# Side-chain choices for a minibinder against a peptidase M15A domain

The target is Peptidase M15A C-terminal domain-containing protein.

Target sequence: MNHISAENWNQERWPNFTMREFQCTQTGTCQMQLRFLDALQLLRSALGFPFIITSGYRSPHHSLEVTKASPGTHALGCAADIGVYGERAYELVQAATSLGMTGIGVMQSGPVSGRYIHLDNAACRPHAPRPMIWSYA

Starting binder: DDGDTPEEKRSSRIERKAEIVLKRLIALARRLRKVQASGKDPGLARKIQRVIQRLKRILRRLLKMRGFNFD

Computed backbone of the complex, before any changes:
Amino acid sequence: MNHISAENWNQERWPNFTMREFQCTQTGTCQMQLRFLDALQLLRSALGFPFIITSGYRSPHHSLEVTKASPGTHALGCAADIGVYGERAYELVQAATSLGMTGIGVMQSGPVSGRYIHLDNAACRPHAPRPMIWSYA
Amino acid sequence: DDGDTPEEKRSSRIERKAEIVLKRLIALARRLRKVQASGKDPGLARKIQRVIQRLKRILRRLLKMRGFNFD
């Protein structure tokens, strides 16, 4: 499975996303799966509204990753959190499931500036079943 | 440019077709919500629903050809 970093980021293939939007906030590194970026760009192009990427890749050294027994979906490079709410969040989820995104995390409580949808296309794992929708506290 | 392999060119065409189908699905879903909210034309709503289901099947085939796995 191809991983995409600064060295092979293809701006023509993903015209609406930069590596910086996805880089790990703690290490500055990026290892996104090609298959995920392709799916996300397809969603972005089809929906026609901007995606605010609030979280992309997380390094295995990220504070949220170092305590895990196995990598989370952001550490696998197959997830992104998208700052969106209301009708756009509904449309994002509807289109994502039609495209075969397998993980949907919902953070739609509190101030609008903190609302987001987590998307991933991870395979089913023992403690992370797919397809799945969940909410955050 | 023509540096792309035959496989890369095929993948690009499949991806473009998938985008077109998904855009159409989104437009039909938006139209269906408006038709249903009006309550006036349940026959049209059913017709739109059938077209949506056909397009979902087409999208699934395109995504399998591109290497996405739904199963």

Every structure and binding outcome here comes from prediction, not measurement.

## The binder's first helix

Should the L22->M variant bind worse than its parent, the best design so far?

Result: Yes, it is predicted to bind far worse. Binder L22 rests against target L42, L43 and A46, while the methionine variant cannot be placed reliably. Both side chains are hydrophobic, so leucine's branched shape probably matters. The start remains the parent until a variant beats it.

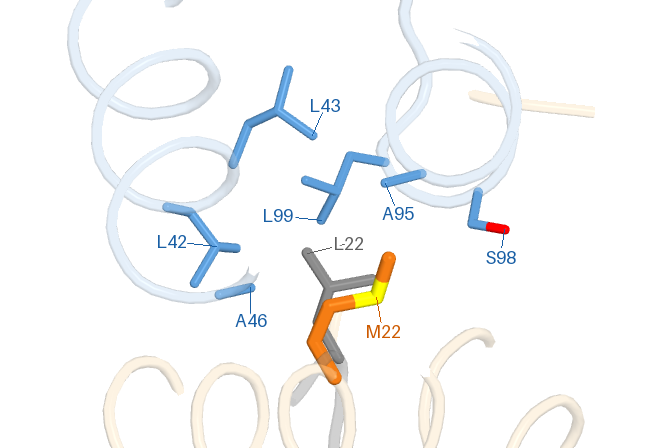
L22->M beside target L42, L43 and A46, with the old side chain gray, the new one orange and target residues blue. Each close-up shows one of several predicted models, with close polar atoms joined by dashes; only those that persist from model to model count as bonds in the text.

Would E15->Q with A18->G make the binder better?

Result: Probably not; predicted binding looks unchanged. Glutamine removes a negative charge near target D38 but only grazes D38 and L42. Binder position 18 skims target L42 as either alanine or glycine. Neither replacement is kept.

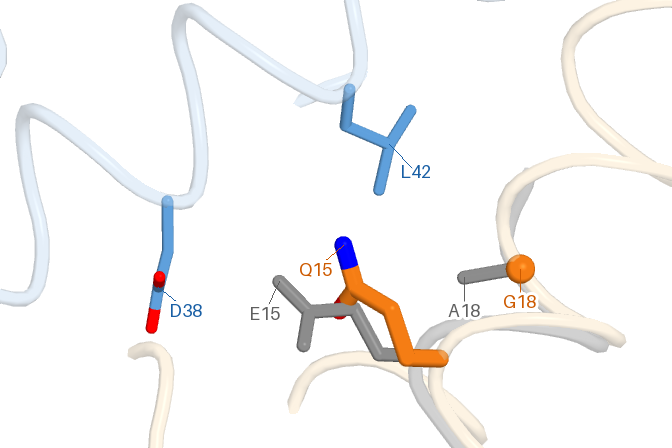
E15->Q and A18->G near target D38 and L42.

## Both helices and the tail loop

How do R33->Y, R66->K and F70->V rate together: helpful, harmful or neutral?

Result: Harmful, by prediction. In the parent, R33 forms salt bridges with target E87 and E91, R66 pairs with target D38, and F70 lies against target L99 and G100. The variant has no dependable pose, and the three effects cannot be separated.

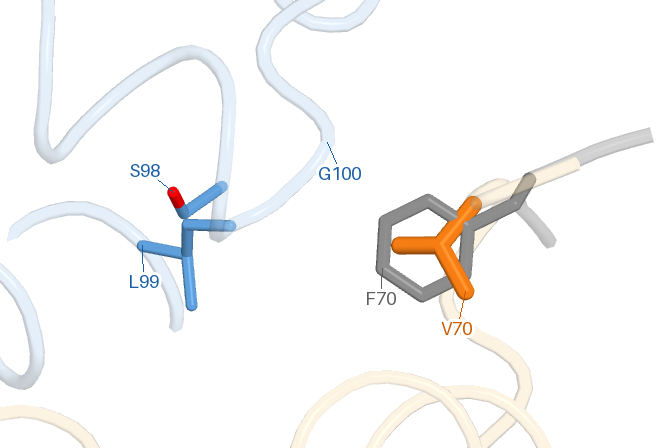
F70->V near target S98, L99 and G100.

Should a variant with L22->Q, R33->M and L59->Y bind worse than the parent?

Result: Yes, far worse in the prediction, with no settled pose. It puts a polar group at hydrophobic binder position 22, removes the charge at 33, and enlarges the side chain that meets target S98. Any of these could contribute.

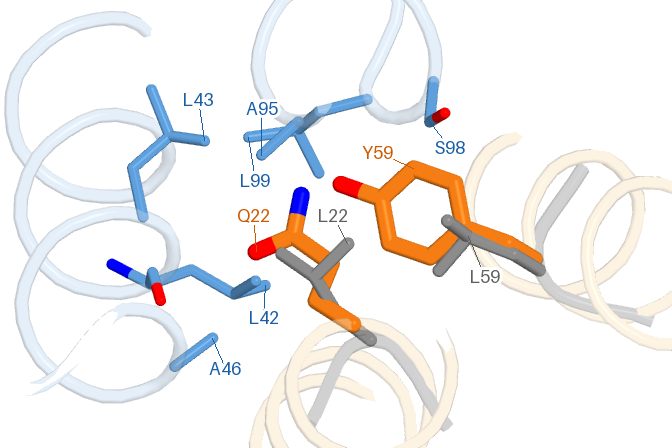
L22->Q and L59->Y, overlaid on the parent's pose, near target L42, L43, A46 and S98.

Would L22->A with R33->G improve the binder?

Result: Probably not; predicted binding looks far worse, and the placement is uncertain. Alanine likely cannot fill leucine's space against target L42, L43 and A46. Glycine forms no salt bridges and may also loosen the binder's helix.

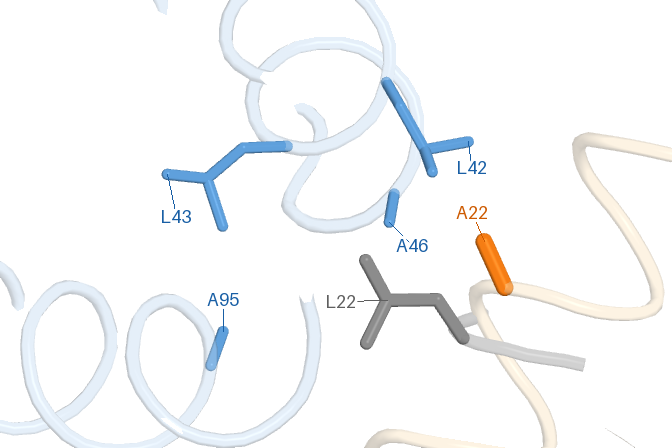
L22->A beside target L42, L43, A46 and A95.

Does F68->V help, hurt or make no difference?

Result: It is predicted to be neutral and is not kept. Binder F68, in the tail loop, lies against target R35 and A39, whereas valine makes no lasting contact. That packing therefore seems dispensable in this parent.

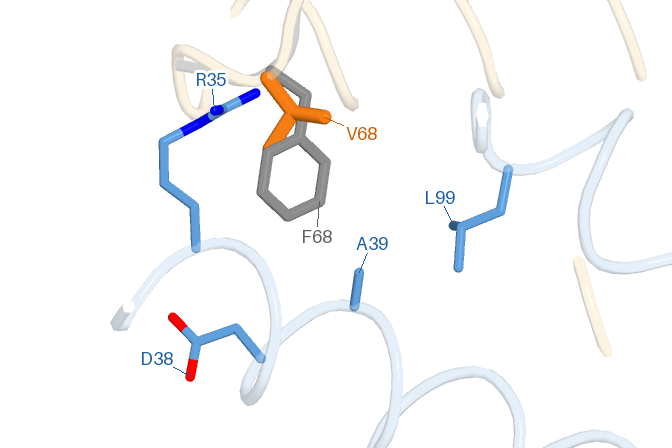
F68->V near target R35, D38, A39 and L99.

Should E19->Y, I26->G and F70->H together weaken binding?

Result: Yes, predicted binding is far worse, with no trustworthy pose. Binder E19 only brushes the target, but I26 sits against target A46, L47 and A95, and F70 against target L99 and G100. Losing that hydrophobic packing is a plausible cause.

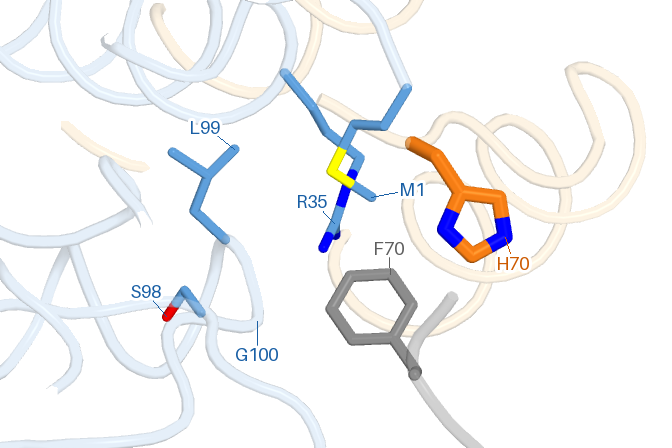
F70->H, overlaid on the parent's pose, near target R35, L99 and G100.

Would R33->I with L63->Y make a better binder?

Result: Probably not; the prediction is far worse. Isoleucine cannot pair with target E87 and E91, and tyrosine may be too bulky where binder L63 meets target L99. Without a reliable pose, both explanations remain inferences.

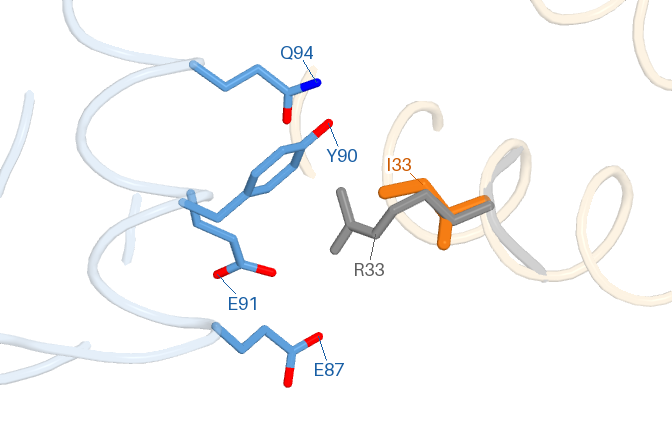
R33->I, overlaid on the parent's pose, near target E87, Y90, E91 and Q94.

Are A18->V, L22->F and F70->N together helpful, harmful or neutral?

Result: Very harmful, by prediction, and no clear pose emerges. Larger side chains at binder positions 18 and 22 may crowd target L42, while asparagine gives up the ring that covers target L99 and G100.

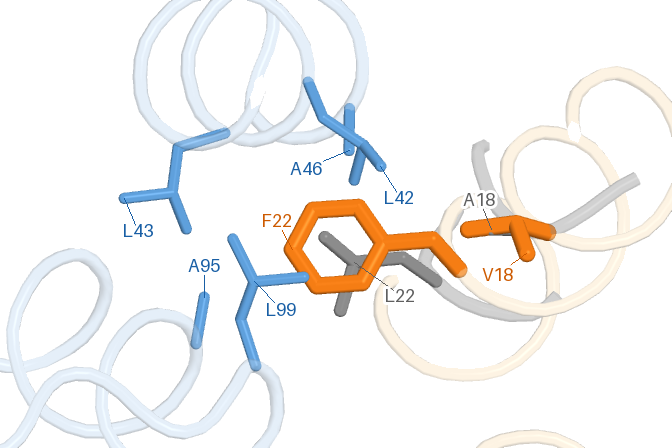
L22->F and A18->V, overlaid on the parent's pose, near target L42, L43 and A46.

Should the variant with E19->L and L59->N bind worse than the parent?

Result: Yes, it is expected to bind worse. In the parent, E19 lightly touches target L42 and S45, and L59 leans on target S98. The variant's placement is uncertain, so this pair alone does not reveal which replacement is costly.

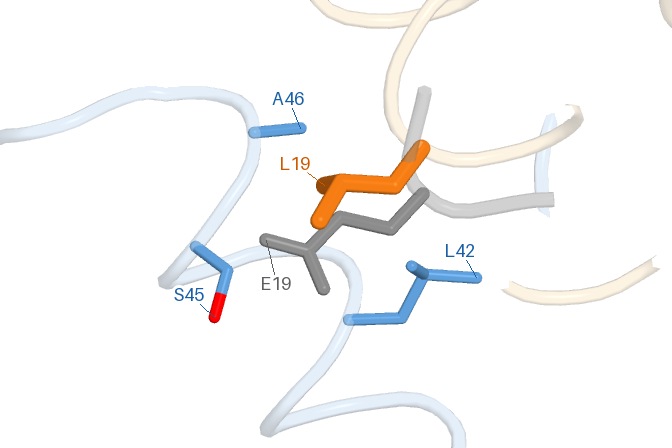
E19->L near target L42, S45 and A46.

Would R33->V with K56->Y improve the binder?

Result: Probably not; modelled binding is far worse, with no dependable pose. Binder K56 hardly reaches target S98, so losing the salt bridges to target E87 and E91 seems the likelier cause, though the tyrosine may contribute.

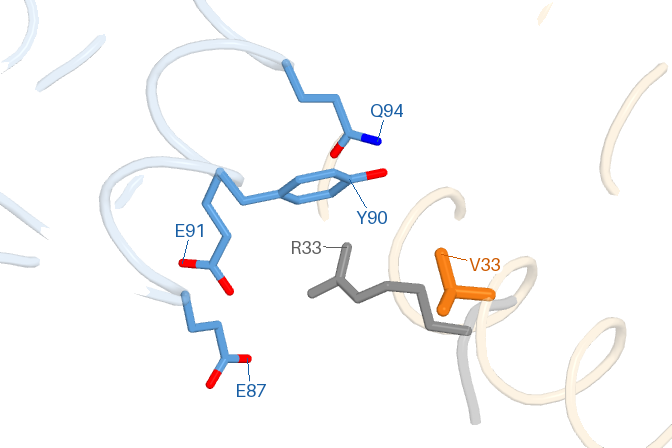
R33->V near target E87, Y90, E91 and Q94.

## The first helix near target L42

How does K17->G rate: helpful, harmful or neutral?

Result: Neutral, by prediction. Neither residue at binder position 17 holds a contact with the target, which probably explains the tolerance. The starting design is still the parent.

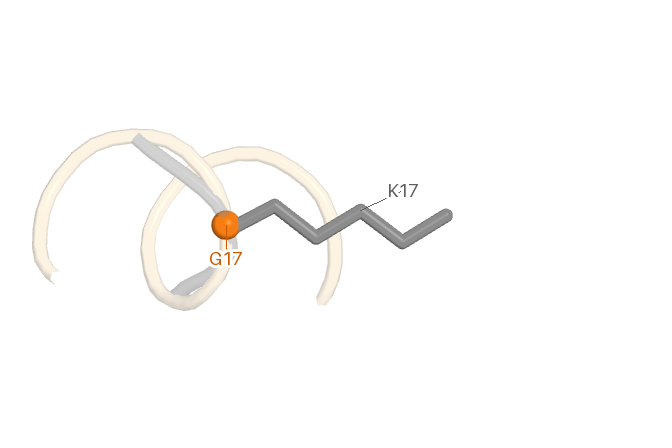
K17->G, with no target residue close enough to draw.

Should E15->H with E19->L bind worse than the parent?

Result: No, it is predicted to bind better and becomes the parent. Binder H15 settles against target L42, and the like-charge pairing with target D38 disappears. Binder L19 covers target L42, S45 and A46, a mostly nonpolar patch that plausibly suits leucine better than glutamate. Neither replacement earns sole credit, but L59->N now looks the likelier cause of the earlier loss alongside E19->L.

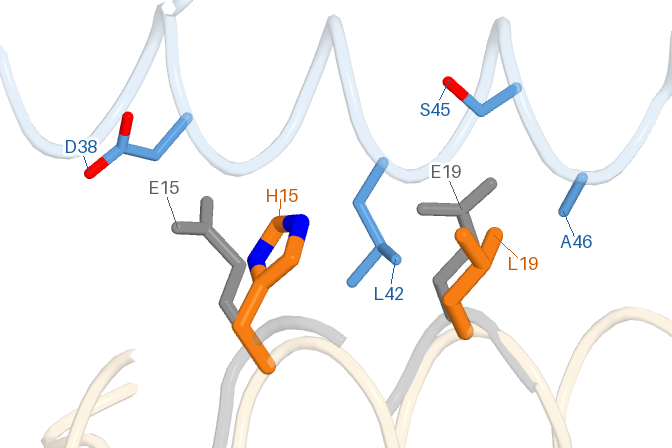
E15->H and E19->L near target D38, L42, S45 and A46.

Would H15->M make the binder better?

Result: Probably, yes; predicted binding improves, and M15 is carried forward. Both side chains lie against target L42, so the contacts do not explain the gain. Flexible, nonpolar methionine may simply fit that leucine better.

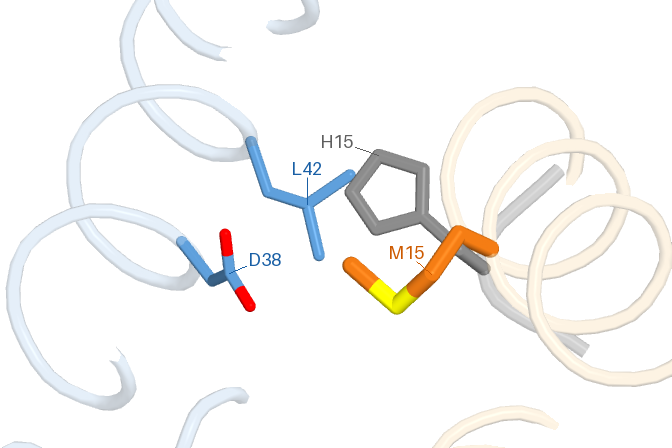
H15->M near target D38 and L42.

## Around target Q94 and S98

Do D1->N and A29->N together help, hurt or make no difference?

Result: They are predicted to help, and both join the parent. Binder A29 only grazes target Q94, whereas N29 presses against it and forms a hydrogen bond, as two amides readily can. Binder position 1 has no stable contact before or after, so N29 is the likelier contributor, although it is not tested alone.

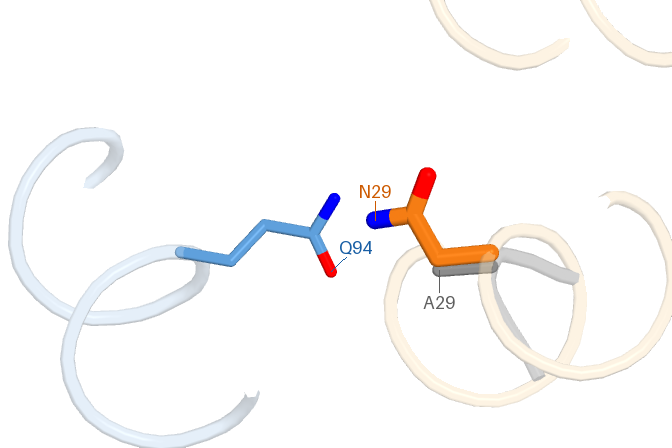
A29->N beside target Q94.

Should the variant with I26->L and R33->N bind worse than the parent?

Result: Yes, far worse by prediction, so it is dropped. Binder L26 keeps target A46 and L47 but misses A95, and binder N33 loses the salt bridges to target E87 and E91. Packing also lapses between binder L22 and target L42, and between binder R30 and target E91. A new hydrogen bond from binder N1 to target E12 and packing of binder L59 on target L99 apparently cannot compensate.

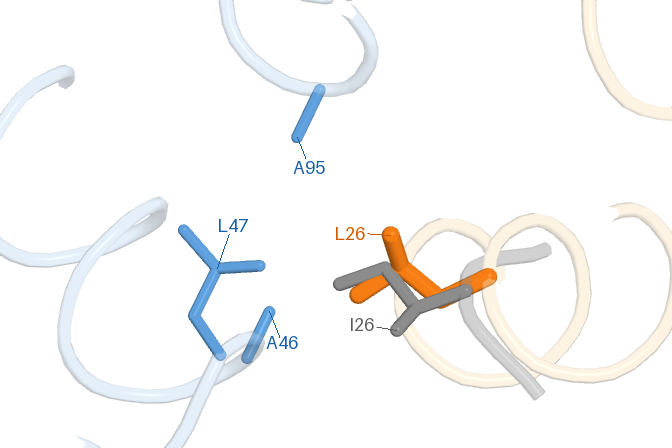
I26->L near target A46, L47 and A95.

Would K56->I, R66->A and D71->Q together improve the binder?

Result: Probably, yes; predicted binding is better, and all three are kept. Binder I56 rests on target S98, which lysine hardly reaches. Binder A66 gives up a salt bridge with target D38, but avoids the like charge of target R13 and makes a backbone hydrogen bond to target R35. Binder Q71 brushes target G100, T102 and R130, where aspartate has no lasting contact.

Packing also shifts elsewhere. Binder A18 gains target L42, binder L22 trades target L99 for L43, binder L59 trades target S98 for L99, and binder I26 loses target A95. The gain cannot be assigned to one replacement.

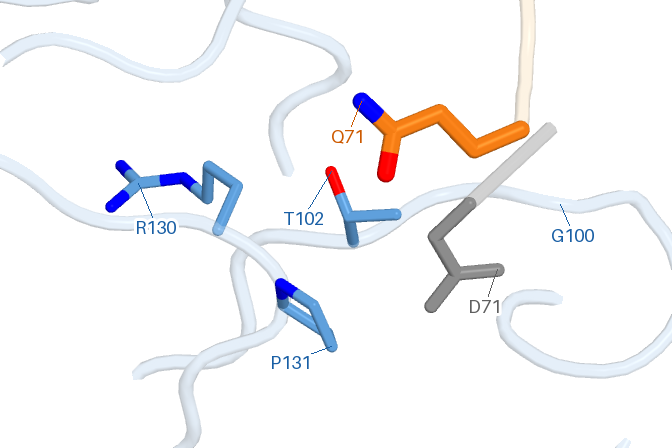
D71->Q near target G100, T102, R130 and P131.

## The whole interface

The best design carries D1->N, E15->M, E19->L, A29->N, K56->I, R66->A and D71->Q. It is predicted to bind far better than the start, with a confidently modelled interface.

Final binder: NDGDTPEEKRSSRIMRKALIVLKRLIALNRRLRKVQASGKDPGLARKIQRVIQRLIRILRRLLKMAGFNFQ

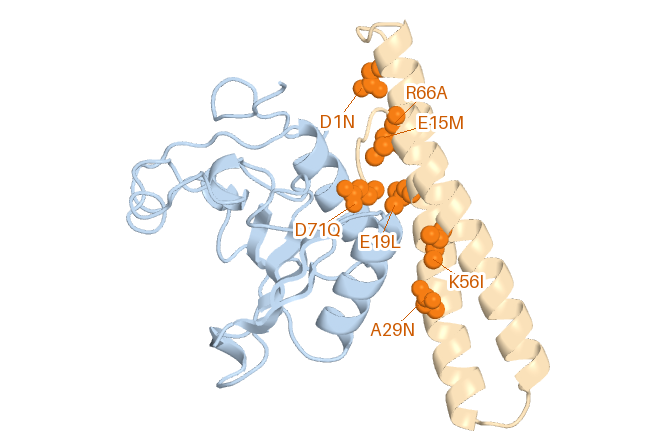
The final complex, with the target pale blue, the binder pale orange and side chains that differ from the start as orange spheres.

The predictions favor a nonpolar face on the binder's first helix, with L19, L22 and I26 covering target L42, L43, A46 and L47, and methionine preferred at binder position 15. Further along they favor polar partners: binder N29 for target Q94, binder R30 for target E91, and binder R33 for target E87 and E91. On the second helix and tail, hydrophobic I56, L59, L63 and F70 cover the target's S98 to M101 stretch.

The clearest thing to avoid is replacing binder L22, where even methionine is predicted to be very costly. Every variant that replaces binder I26, R33, L59, L63 or F70 also fares worse, though always with other replacements present. Binder positions 17 and 68 appear more forgiving, each accepting the smaller residue tried with little predicted change.